The target was an archaeal HTH arsR-type domain-containing protein.

Target sequence: MEEETNLVKFFGDNPFVRILDSLIDNIGEDYSKKEIQELAGISKASLFSHWAKLEGLNLVKVTRVFGKTKLFTLNTKSQLIKDILKFEARMIEETIPKETISVKA

Starting minibinder sequence: MEKIKKTKERIEELAEKLDEYIKELIELAKKRPGSSNQDVLKSIKRLIMMAIYIEKSVSSVRGENDEEEIESFEDLFEDLLEMLERIIERLRNQ

Predicted starting complex, target first:
Amino acid sequence: MEEETNLVKFFGDNPFVRILDSLIDNIGEDYSKKEIQELAGISKASLFSHWAKLEGLNLVKVTRVFGKTKLFTLNTKSQLIKDILKFEARMIEETIPKETISVKA
Amino acid sequence: MEKIKKTKERIEELAEKLDEYIKELIELAKKRPGSSNQDVLKSIKRLIMMAIYIEKSVSSVRGENDEEEIESFEDLFEDLLEMLERIIERLRNQ
Repeated sequence: MEEETNLVKFFGDNPFVRILDSLIDNIGEDYSKKEIQELAGISKASLFSHWAKLEGLNLVKVTRVFGKTKLFTLNTKSQLIKDILKFEARMIEETIPKETISVKA
Repeated sequence: MEKIKKTKERIEELAEKLDEYIKELIELAKKRPGSSNQDVLKSIKRLIMMAIYIEKSVSSVRGENDEEEIESFEDLFEDLLEMLERIIERLRNQ
């Protein structure tokens, strides 16, 4: 059983969340749609059906163009993305124990 | 005296503090033993990368003239610093 990220655990395991999670996990990197499909582990049909929503909410932006291929990255200037990143940081905080757990119980 | 200029100067100070916390997180990640929980290490690495990227947004603030947008960046930096401070403290005690 693959361990799910906090984001996937909280919002559910679906193509839209997998795309966001993959881009956050690789923040600062850019990828083609095919590469994002592969990173997220989703079908081509799933990527296609969700891509318009990603663009419509300004969650992704184009960084480079090679011929007919566009590269995309997470649009971290979007307020929605800023709020998601804050939430992710809070979830990470919750995974770190507040006190050392004794191993000699 | 312009409020925007004062807020931008405060953001520069917050960015310097963020850089200090990022460096401490990197040190704490390096010091974790090989037997430590790999999910925690993975989370720390993800947090470091997010923090570095957010710190780089200070360059966008320097050219911004919208007071609300500048305040949004200030809030982001403040909220992140508060969370990082608590995380660093917890990691130091492990």

All structures and binding effects described here are model predictions, and experiments might show something different.

The first round changed the binder's Ser43 to Ala, Arg86 to Lys and Arg90 to Phe. Ser43 lay against target Ile92. Both arginines, in helix 4, formed salt bridges with target Glu93, and Arg90 also hydrogen-bonded to the backbone of target Glu93 and Ile96. These substitutions yielded a much looser predicted binder, so the starting design remained the reference, the best design so far. Ala43 and Lys86 preserved the old contacts, whereas Phe90 moved toward target Pro97, Thr100 and Ile101. Its ring could supply neither charge nor hydrogen bonds, which was the likeliest cost.

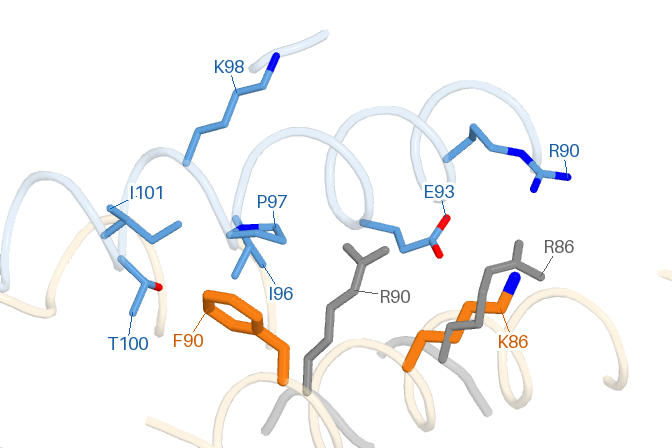
Binder Arg90 to Phe and Arg86 to Lys near target Glu93, Ile96 and Pro97, with old side chains gray, new ones orange and target residues blue. Only one of the repeated predictions is pictured each time, with dashes for its possible hydrogen bonds; a bond that most other predictions lack is treated as absent in the text.

The second round combined Asp39 to Ala, Arg86 to Met and Arg90 to Glu in the binder. Asp39 had sat near the like charge of target Glu3, and both arginines had paired with target Glu93. The variant was predicted to perform worse than the reference and was dropped. Met86 still touched target Glu93, while Glu90 reached only target Pro97. Losing the salt bridges probably outweighed any relief from repulsion at position 39.

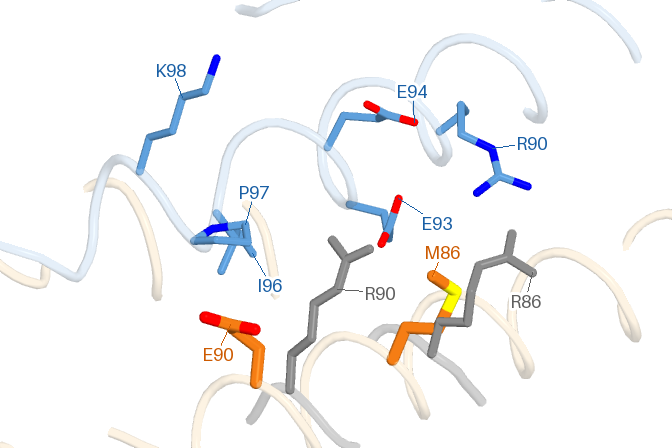
Binder Arg90 to Glu and Arg86 to Met near target Arg90, Glu93 and Pro97.

Round three changed binder Glu69 to Lys, Met83 to Leu and Asn93 to Ser. Glu69 had paired with target Lys82, Met83 had rested on target Ala89 and Arg90, and Asn93 had grazed target Thr100. The modeled complex suggested much looser binding. Leu83 kept the methionine's partners and Ser93 met target Glu99, but Lys69 lost the salt bridge, and binder Phe73 also left target Lys82. Placing a positive charge near that lysine may have unsettled the region.

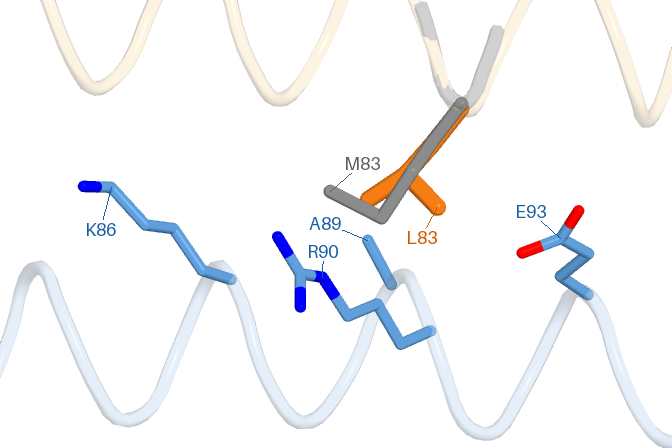
Binder Met83 to Leu beside target Ala89 and Arg90.

Round four introduced Arg46 to Glu, Ile54 to Val and Asp79 to Ile. Binder Arg46, in helix 2, had bridged to an acidic cluster of target Asp21, Asp25 and Glu88. Asp79 had paired with target Lys86, and Ile54 had no stable partner. The result was a far weaker predicted binder in a shifted pose. Val54 touched target Ile27 and Ile79 met target Lys82 and Leu85, but Glu46 faced the like charge of target Glu88. Turning attraction into repulsion there probably did most of the harm.

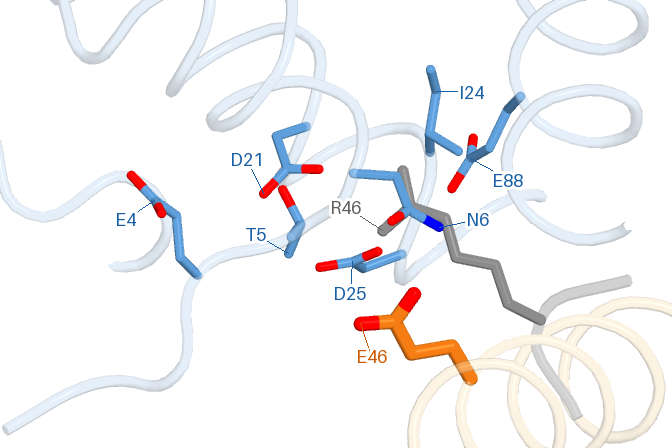
Binder Arg46 to Glu near target Asp21, Asp25 and Glu88.

Round five changed binder Ser43 to Ala, Ser72 to Gly and Met83 to Val. Ser43 had touched target Ile92, the loop residue Ser72 had hydrogen-bonded to target Gln79, and Met83 had contacted target Ala89 and Arg90. This variant was predicted to outperform the reference and replaced it. Ala43 stayed against target Ile92, Val83 kept target Ala89, and Gly72 only brushed target Lys82. Nearby, binder Glu68 and Glu69 paired with target Lys77 and Lys61, respectively, and the backbone of binder Glu71 bonded to target Lys82. A more flexible loop may have let this acidic stretch settle against the lysines, although no substitution was tested alone.

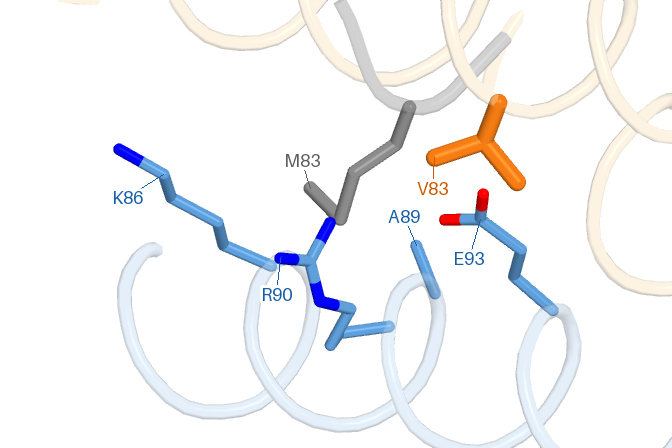
Binder Met83 to Val beside target Ala89 and Arg90.

Round six added Val40 to Glu, Met49 to Lys and Glu85 to Lys. In helix 2 of the binder, Val40 had grazed target Ile96 and Pro97, and Met49 had grazed target Ile27. Glu85 made no lasting contact. The model indicated tighter binding, and all three substitutions entered the reference. Glu40 lay against target Ile96, Lys85 remained free of the target, and Lys49 formed a salt bridge and a backbone hydrogen bond with target Asp25. Binder Arg46 also gained a bond to the backbone of target Asp21. More positive charge beside the acidic cluster was a plausible, though unisolated, source of the gain.

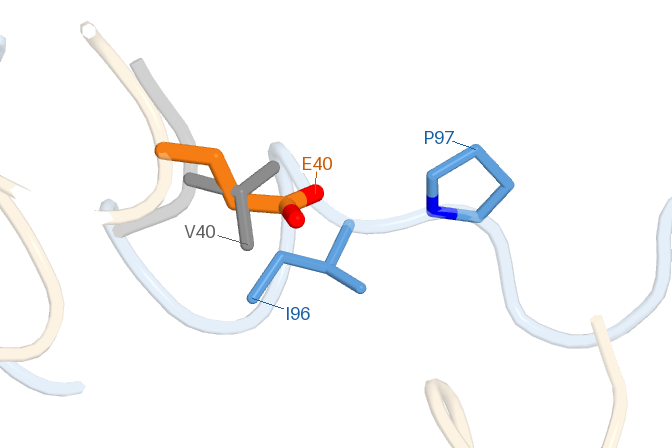
Binder Val40 to Glu beside target Ile96 and Pro97.

Round seven combined binder Arg46 to Glu, Arg86 to Lys and Leu91 to Phe. These residues had engaged the target's acidic cluster, Glu93 and Ile96, respectively. The substitutions gave a much looser predicted binder. Lys86 kept its salt bridge, Phe91 found no steady partner, and Glu46 lay close to target Asp25 and Glu88. As in round four, repulsion within the cluster was the likely cause.

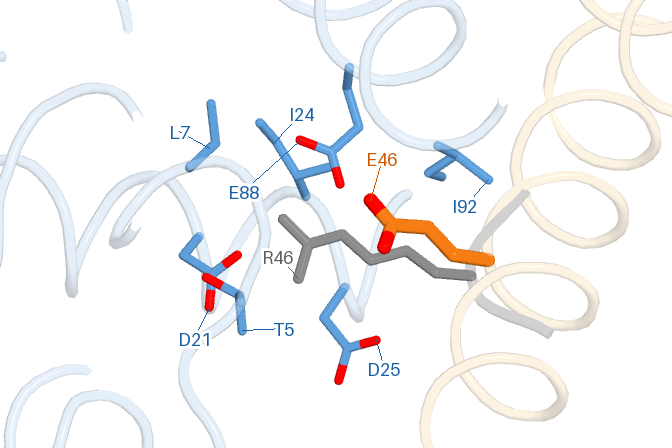
Binder Arg46 to Glu near target Ile24, Asp25 and Glu88.

Round eight changed binder Lys42 to Met, Asp75 to Ser and Asp79 to Thr. Lys42 had paired with target Glu3 and Asp79 with target Lys86, while Asp75 had no regular contact. In the predictions, the variant performed on par with the reference, which was retained. Both salt bridges disappeared, but Thr79 still touched target Lys86 and Ser75 hydrogen-bonded to it. Either those ion pairs contributed little, or the new bond made up for them.

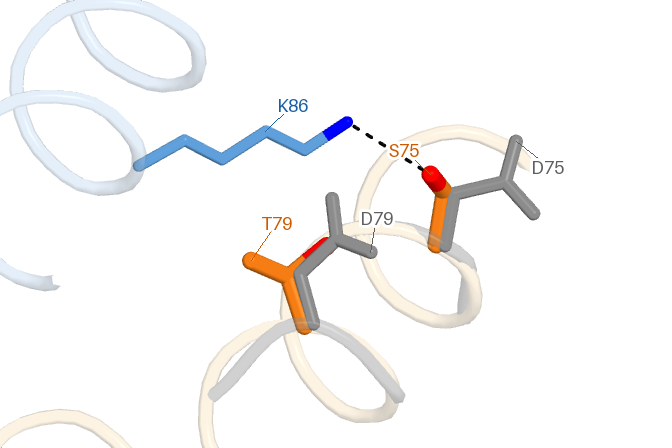
Binder Asp79 to Thr and Asp75 to Ser around target Lys86.

Round nine joined Lys42 to Met with Glu82 to Asp and Arg86 to Asn. Binder Lys42 had bridged to target Glu3, and Glu82 had been unengaged. Arg86 had paired with target Glu93 while lying near the like charge of target Arg90. The modeled complex suggested essentially unchanged binding, and the reference stood. Met42 left the target, Asn86 hydrogen-bonded to target Glu93, and Asp82 paired with target Arg90. Between opposite charges, a neutral polar residue may have served as well as arginine.

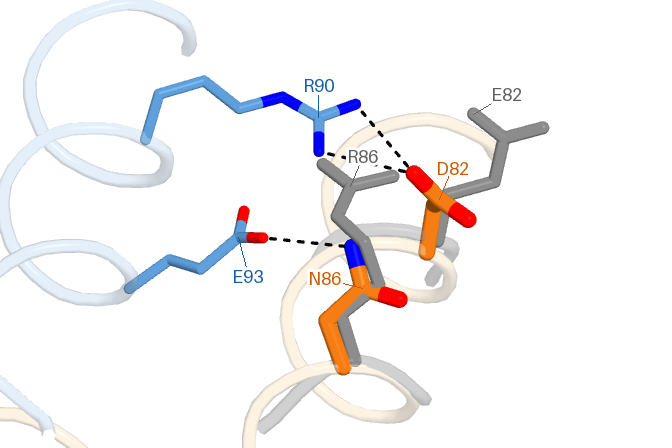
Binder Arg86 to Asn and Glu82 to Asp near target Arg90 and Glu93.

Round ten changed binder Ala29 to Leu, Asp39 to Asn and Arg86 to Asn. Of the old residues, only Arg86 had a steady partner in the reference, target Glu93. The predicted binder was equivalent to the reference and was not adopted. Leu29 stayed off the interface, Asn39 touched target Glu3, and Asn86 again bonded to target Glu93. Binder Glu82 now paired with target Arg90, supporting the inference that position 86 did not need a charge.

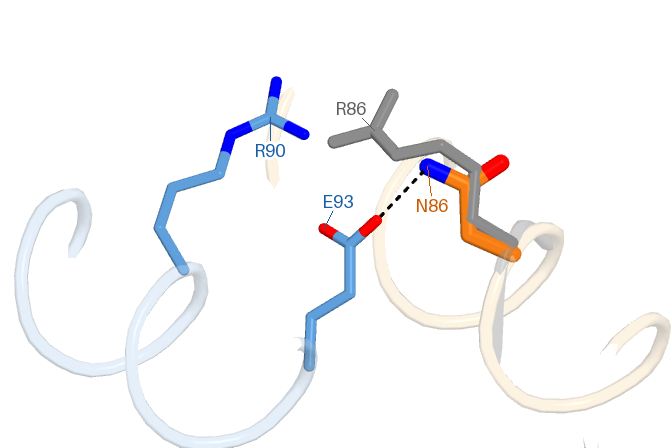
Binder Arg86 to Asn near target Arg90 and Glu93.

Round eleven introduced Tyr21 to Lys, Met50 to Ile and Phe73 to Glu. Binder Tyr21 made no stable contact, Met50 lay on target Leu85, and Phe73 rested against target Thr76 and Lys82. The variant was predicted to match the reference, which stayed in place. Ile50 reached target Ile24 as well as Leu85, and Glu73 formed a salt bridge with target Lys82. These gains may have offset losses elsewhere, including the hydrogen bond from binder Tyr53 to target Thr76.

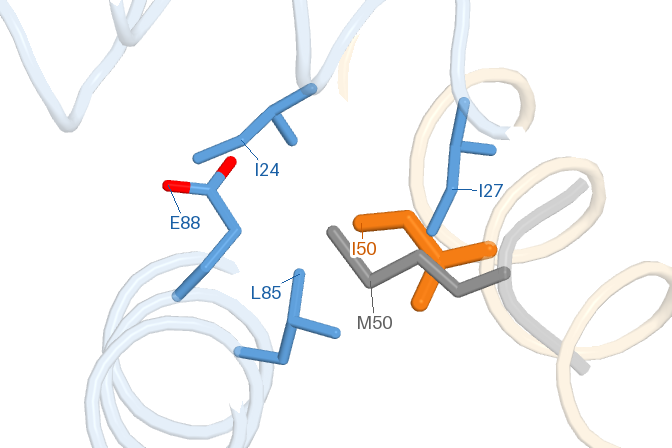
Binder Met50 to Ile near target Ile24 and Leu85.

Round twelve changed binder Arg46 to Tyr, Phe73 to Val and Asp79 to Asn. Arg46 had occupied the acidic cluster, Phe73 had touched target Thr76 and Lys82, and Asp79 had paired with target Lys86. The model pointed to far looser binding. Val73 hardly reached the target, and Asn79 kept only an uncharged contact. Tyr46 fitted against target Ile24, Asp25, Glu88 and Ile92 and bonded to the target backbone, yet the salt bridges from both positions 46 and 49 were gone. Bulk and hydrogen bonding apparently could not replace charge.

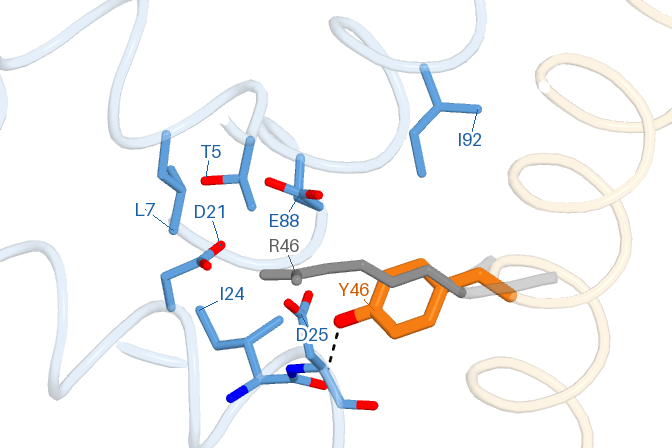
Binder Arg46 to Tyr among target Ile24, Asp25, Glu88 and Ile92.

Round thirteen combined binder Tyr53 to Asp, Glu71 to Asp and Leu91 to Ala. Tyr53, in helix 2, had covered target Ile27, Gly28 and Thr76 and hydrogen-bonded to the threonine. The Glu71 backbone had bonded to target Lys82, and Leu91 had touched target Ile96. These changes yielded a much weaker predicted binder. Asp53 reached only target Ile27, Asp71 and Ala91 lost contact, and binder Lys49 gave up its salt bridge. A short acid was probably a poor cover for the surface beneath the ring.

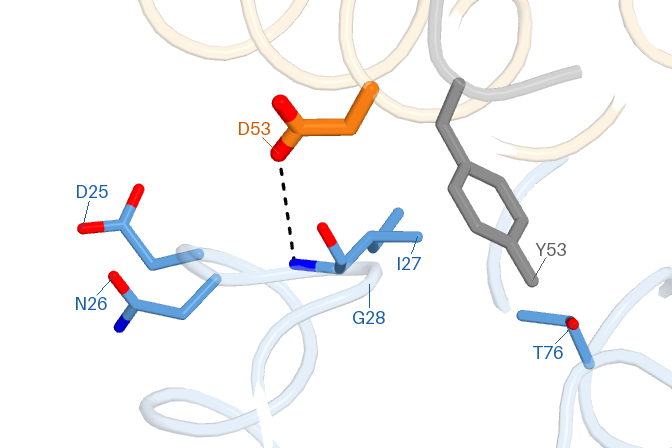
Binder Tyr53 to Asp near target Ile27, Gly28 and Thr76.

Round fourteen changed binder Tyr53 to Phe, Leu80 to Val and Leu91 to Ala. Tyr53 had lain over target Ile27, Gly28 and Thr76, Leu80 had brushed target Ala89, and Leu91 had met target Ile96. The variant was predicted to perform worse than the reference. Phe53 kept the ring contacts without the hydrogen bond, while Val80 and Ala91 had no steady partners. The milder loss than in round thirteen suggested that the ring mattered. Since the hydrogen bond had vanished in round eleven without a net penalty, shortening the leucines may have contributed here.

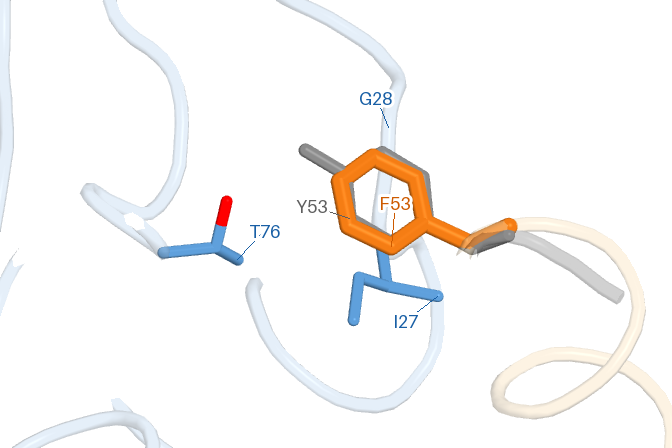
Binder Tyr53 to Phe beside target Ile27, Gly28 and Thr76.

Round fifteen introduced Arg46 to Ala, Glu68 to Gln and Leu80 to Ile. Binder Arg46 had bridged the acidic cluster, Glu68 had paired with target Lys77, and Leu80 had grazed target Ala89. Modeled binding loosened greatly. Gln68 still touched target Lys77 and Ile80 lost contact, while Ala46 fell short of the cluster and binder Lys49 lost its pairing too. Alanine brought no repelling charge, so the arginine's absence was probably costly in itself.

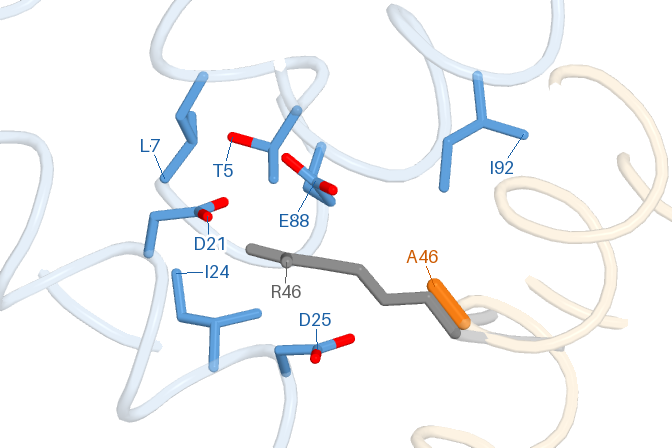
Binder Arg46 to Ala near target Asp21, Asp25, Glu88 and Ile92.

Round sixteen changed binder Ile44 to Val, Leu47 to Ala and Arg90 to Lys. Ile44 had touched target Ile96, and Leu47 had rested on target Ala89 and Ile92. Arg90 had paired with target Glu93 and Glu94 and bonded to the nearby backbone. The outcome was a looser predicted binder. Val44 and Ala47 no longer held the target, and Lys90 touched only target Pro97. Either the thinner nonpolar contact or lysine's failure to reproduce arginine's bonding could have been responsible.

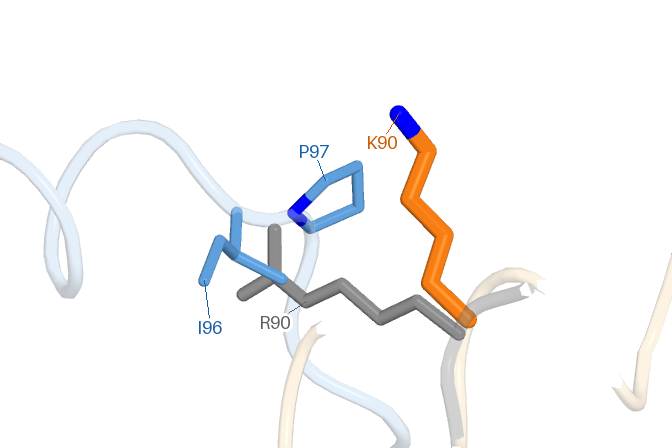
Binder Arg90 to Lys near target Ile96 and Pro97, with the old binder superimposed on the new pose.

Round seventeen combined binder Ala43 to Phe, Arg46 to His and Glu68 to His. These residues had engaged the target's Ile92, acidic cluster and Lys77, respectively. The variant was predicted to perform far below the reference. Phe43 stayed on target Ile92, and His68 only skimmed target Lys77. His46 touched target Ile24 and Asp25 and hydrogen-bonded to Glu88 but made no salt bridge. Histidine, shorter and mostly neutral, was probably unable to satisfy the cluster.

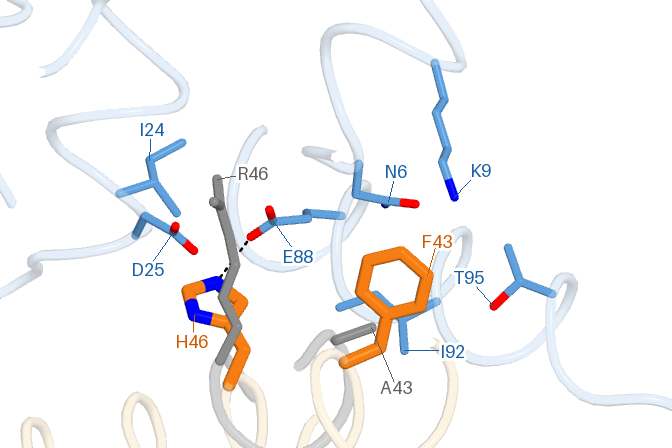
Binder Arg46 to His and Ala43 to Phe near target Asp25, Glu88 and Ile92.

Round eighteen changed binder Arg46 to Ser, Arg86 to Asn and Leu91 to Glu. Arg46 had bridged target Asp21, Asp25 and Glu88, Arg86 had paired with target Glu93, and Leu91 had touched target Ile96. The modeled complex suggested much weaker binding. Ser46 scarcely reached the acids, Glu91 had no steady partner, and Asn86 bonded to target Glu93. Because Asn86 had been tolerated earlier, suspicion fell mainly on the loss of Arg46, with Glu91 a possible contributor.

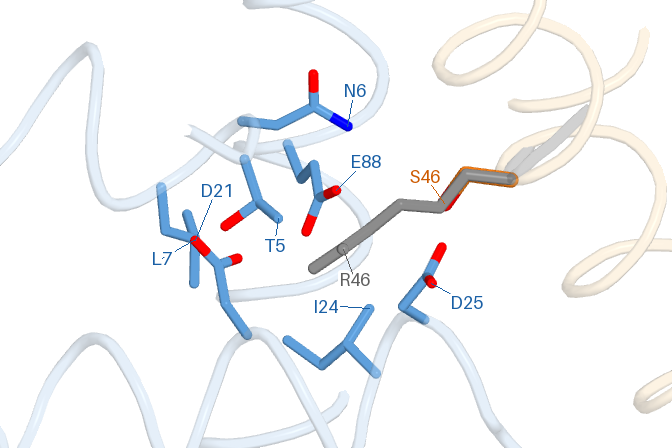
Binder Arg46 to Ser near target Asp21, Asp25 and Glu88.

The best design overall was therefore that of round six, carrying Val40 to Glu, Ser43 to Ala, Met49 to Lys, Ser72 to Gly, Met83 to Val and Glu85 to Lys. It was predicted to bind far better than the starting design, with a confidently modeled interface.

Final sequence: MEKIKKTKERIEELAEKLDEYIKELIELAKKRPGSSNQDELKAIKRLIKMAIYIEKSVSSVRGENDEEEIEGFEDLFEDLLEVLKRIIERLRNQ

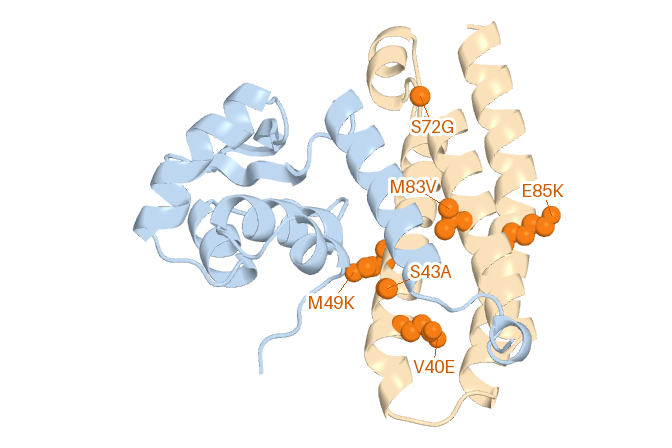
The final complex, with the target pale blue, the binder pale orange and the side chains that differ from the start shown as orange spheres.

Above all, the predictions favored arginine at binder position 46, facing target Asp21, Asp25 and Glu88, with Lys49 beside it. Every variant lacking Arg46 fared much worse, whether the replacement was acidic, small or aromatic. They also favored binder Arg90 against target Glu93 and the adjoining backbone, and an aromatic ring at position 53, preferably tyrosine, over target Ile27, Gly28 and Thr76. Nonpolar side chains at binder positions 43, 44, 47, 50, 83, 87 and 91 suited the target helix running from Leu85 toward Ile96, while acidic residues at 68 and 69, followed by Gly72, suited the target's lysines. Binder positions 42, 79 and 86 tolerated some neutral replacements. Although substitutions were always tested in groups, the predictions argued against replacing Arg46 or Arg90, reversing the charge at 69, removing the ring at 53, and shortening Ile44, Leu47 or Leu91.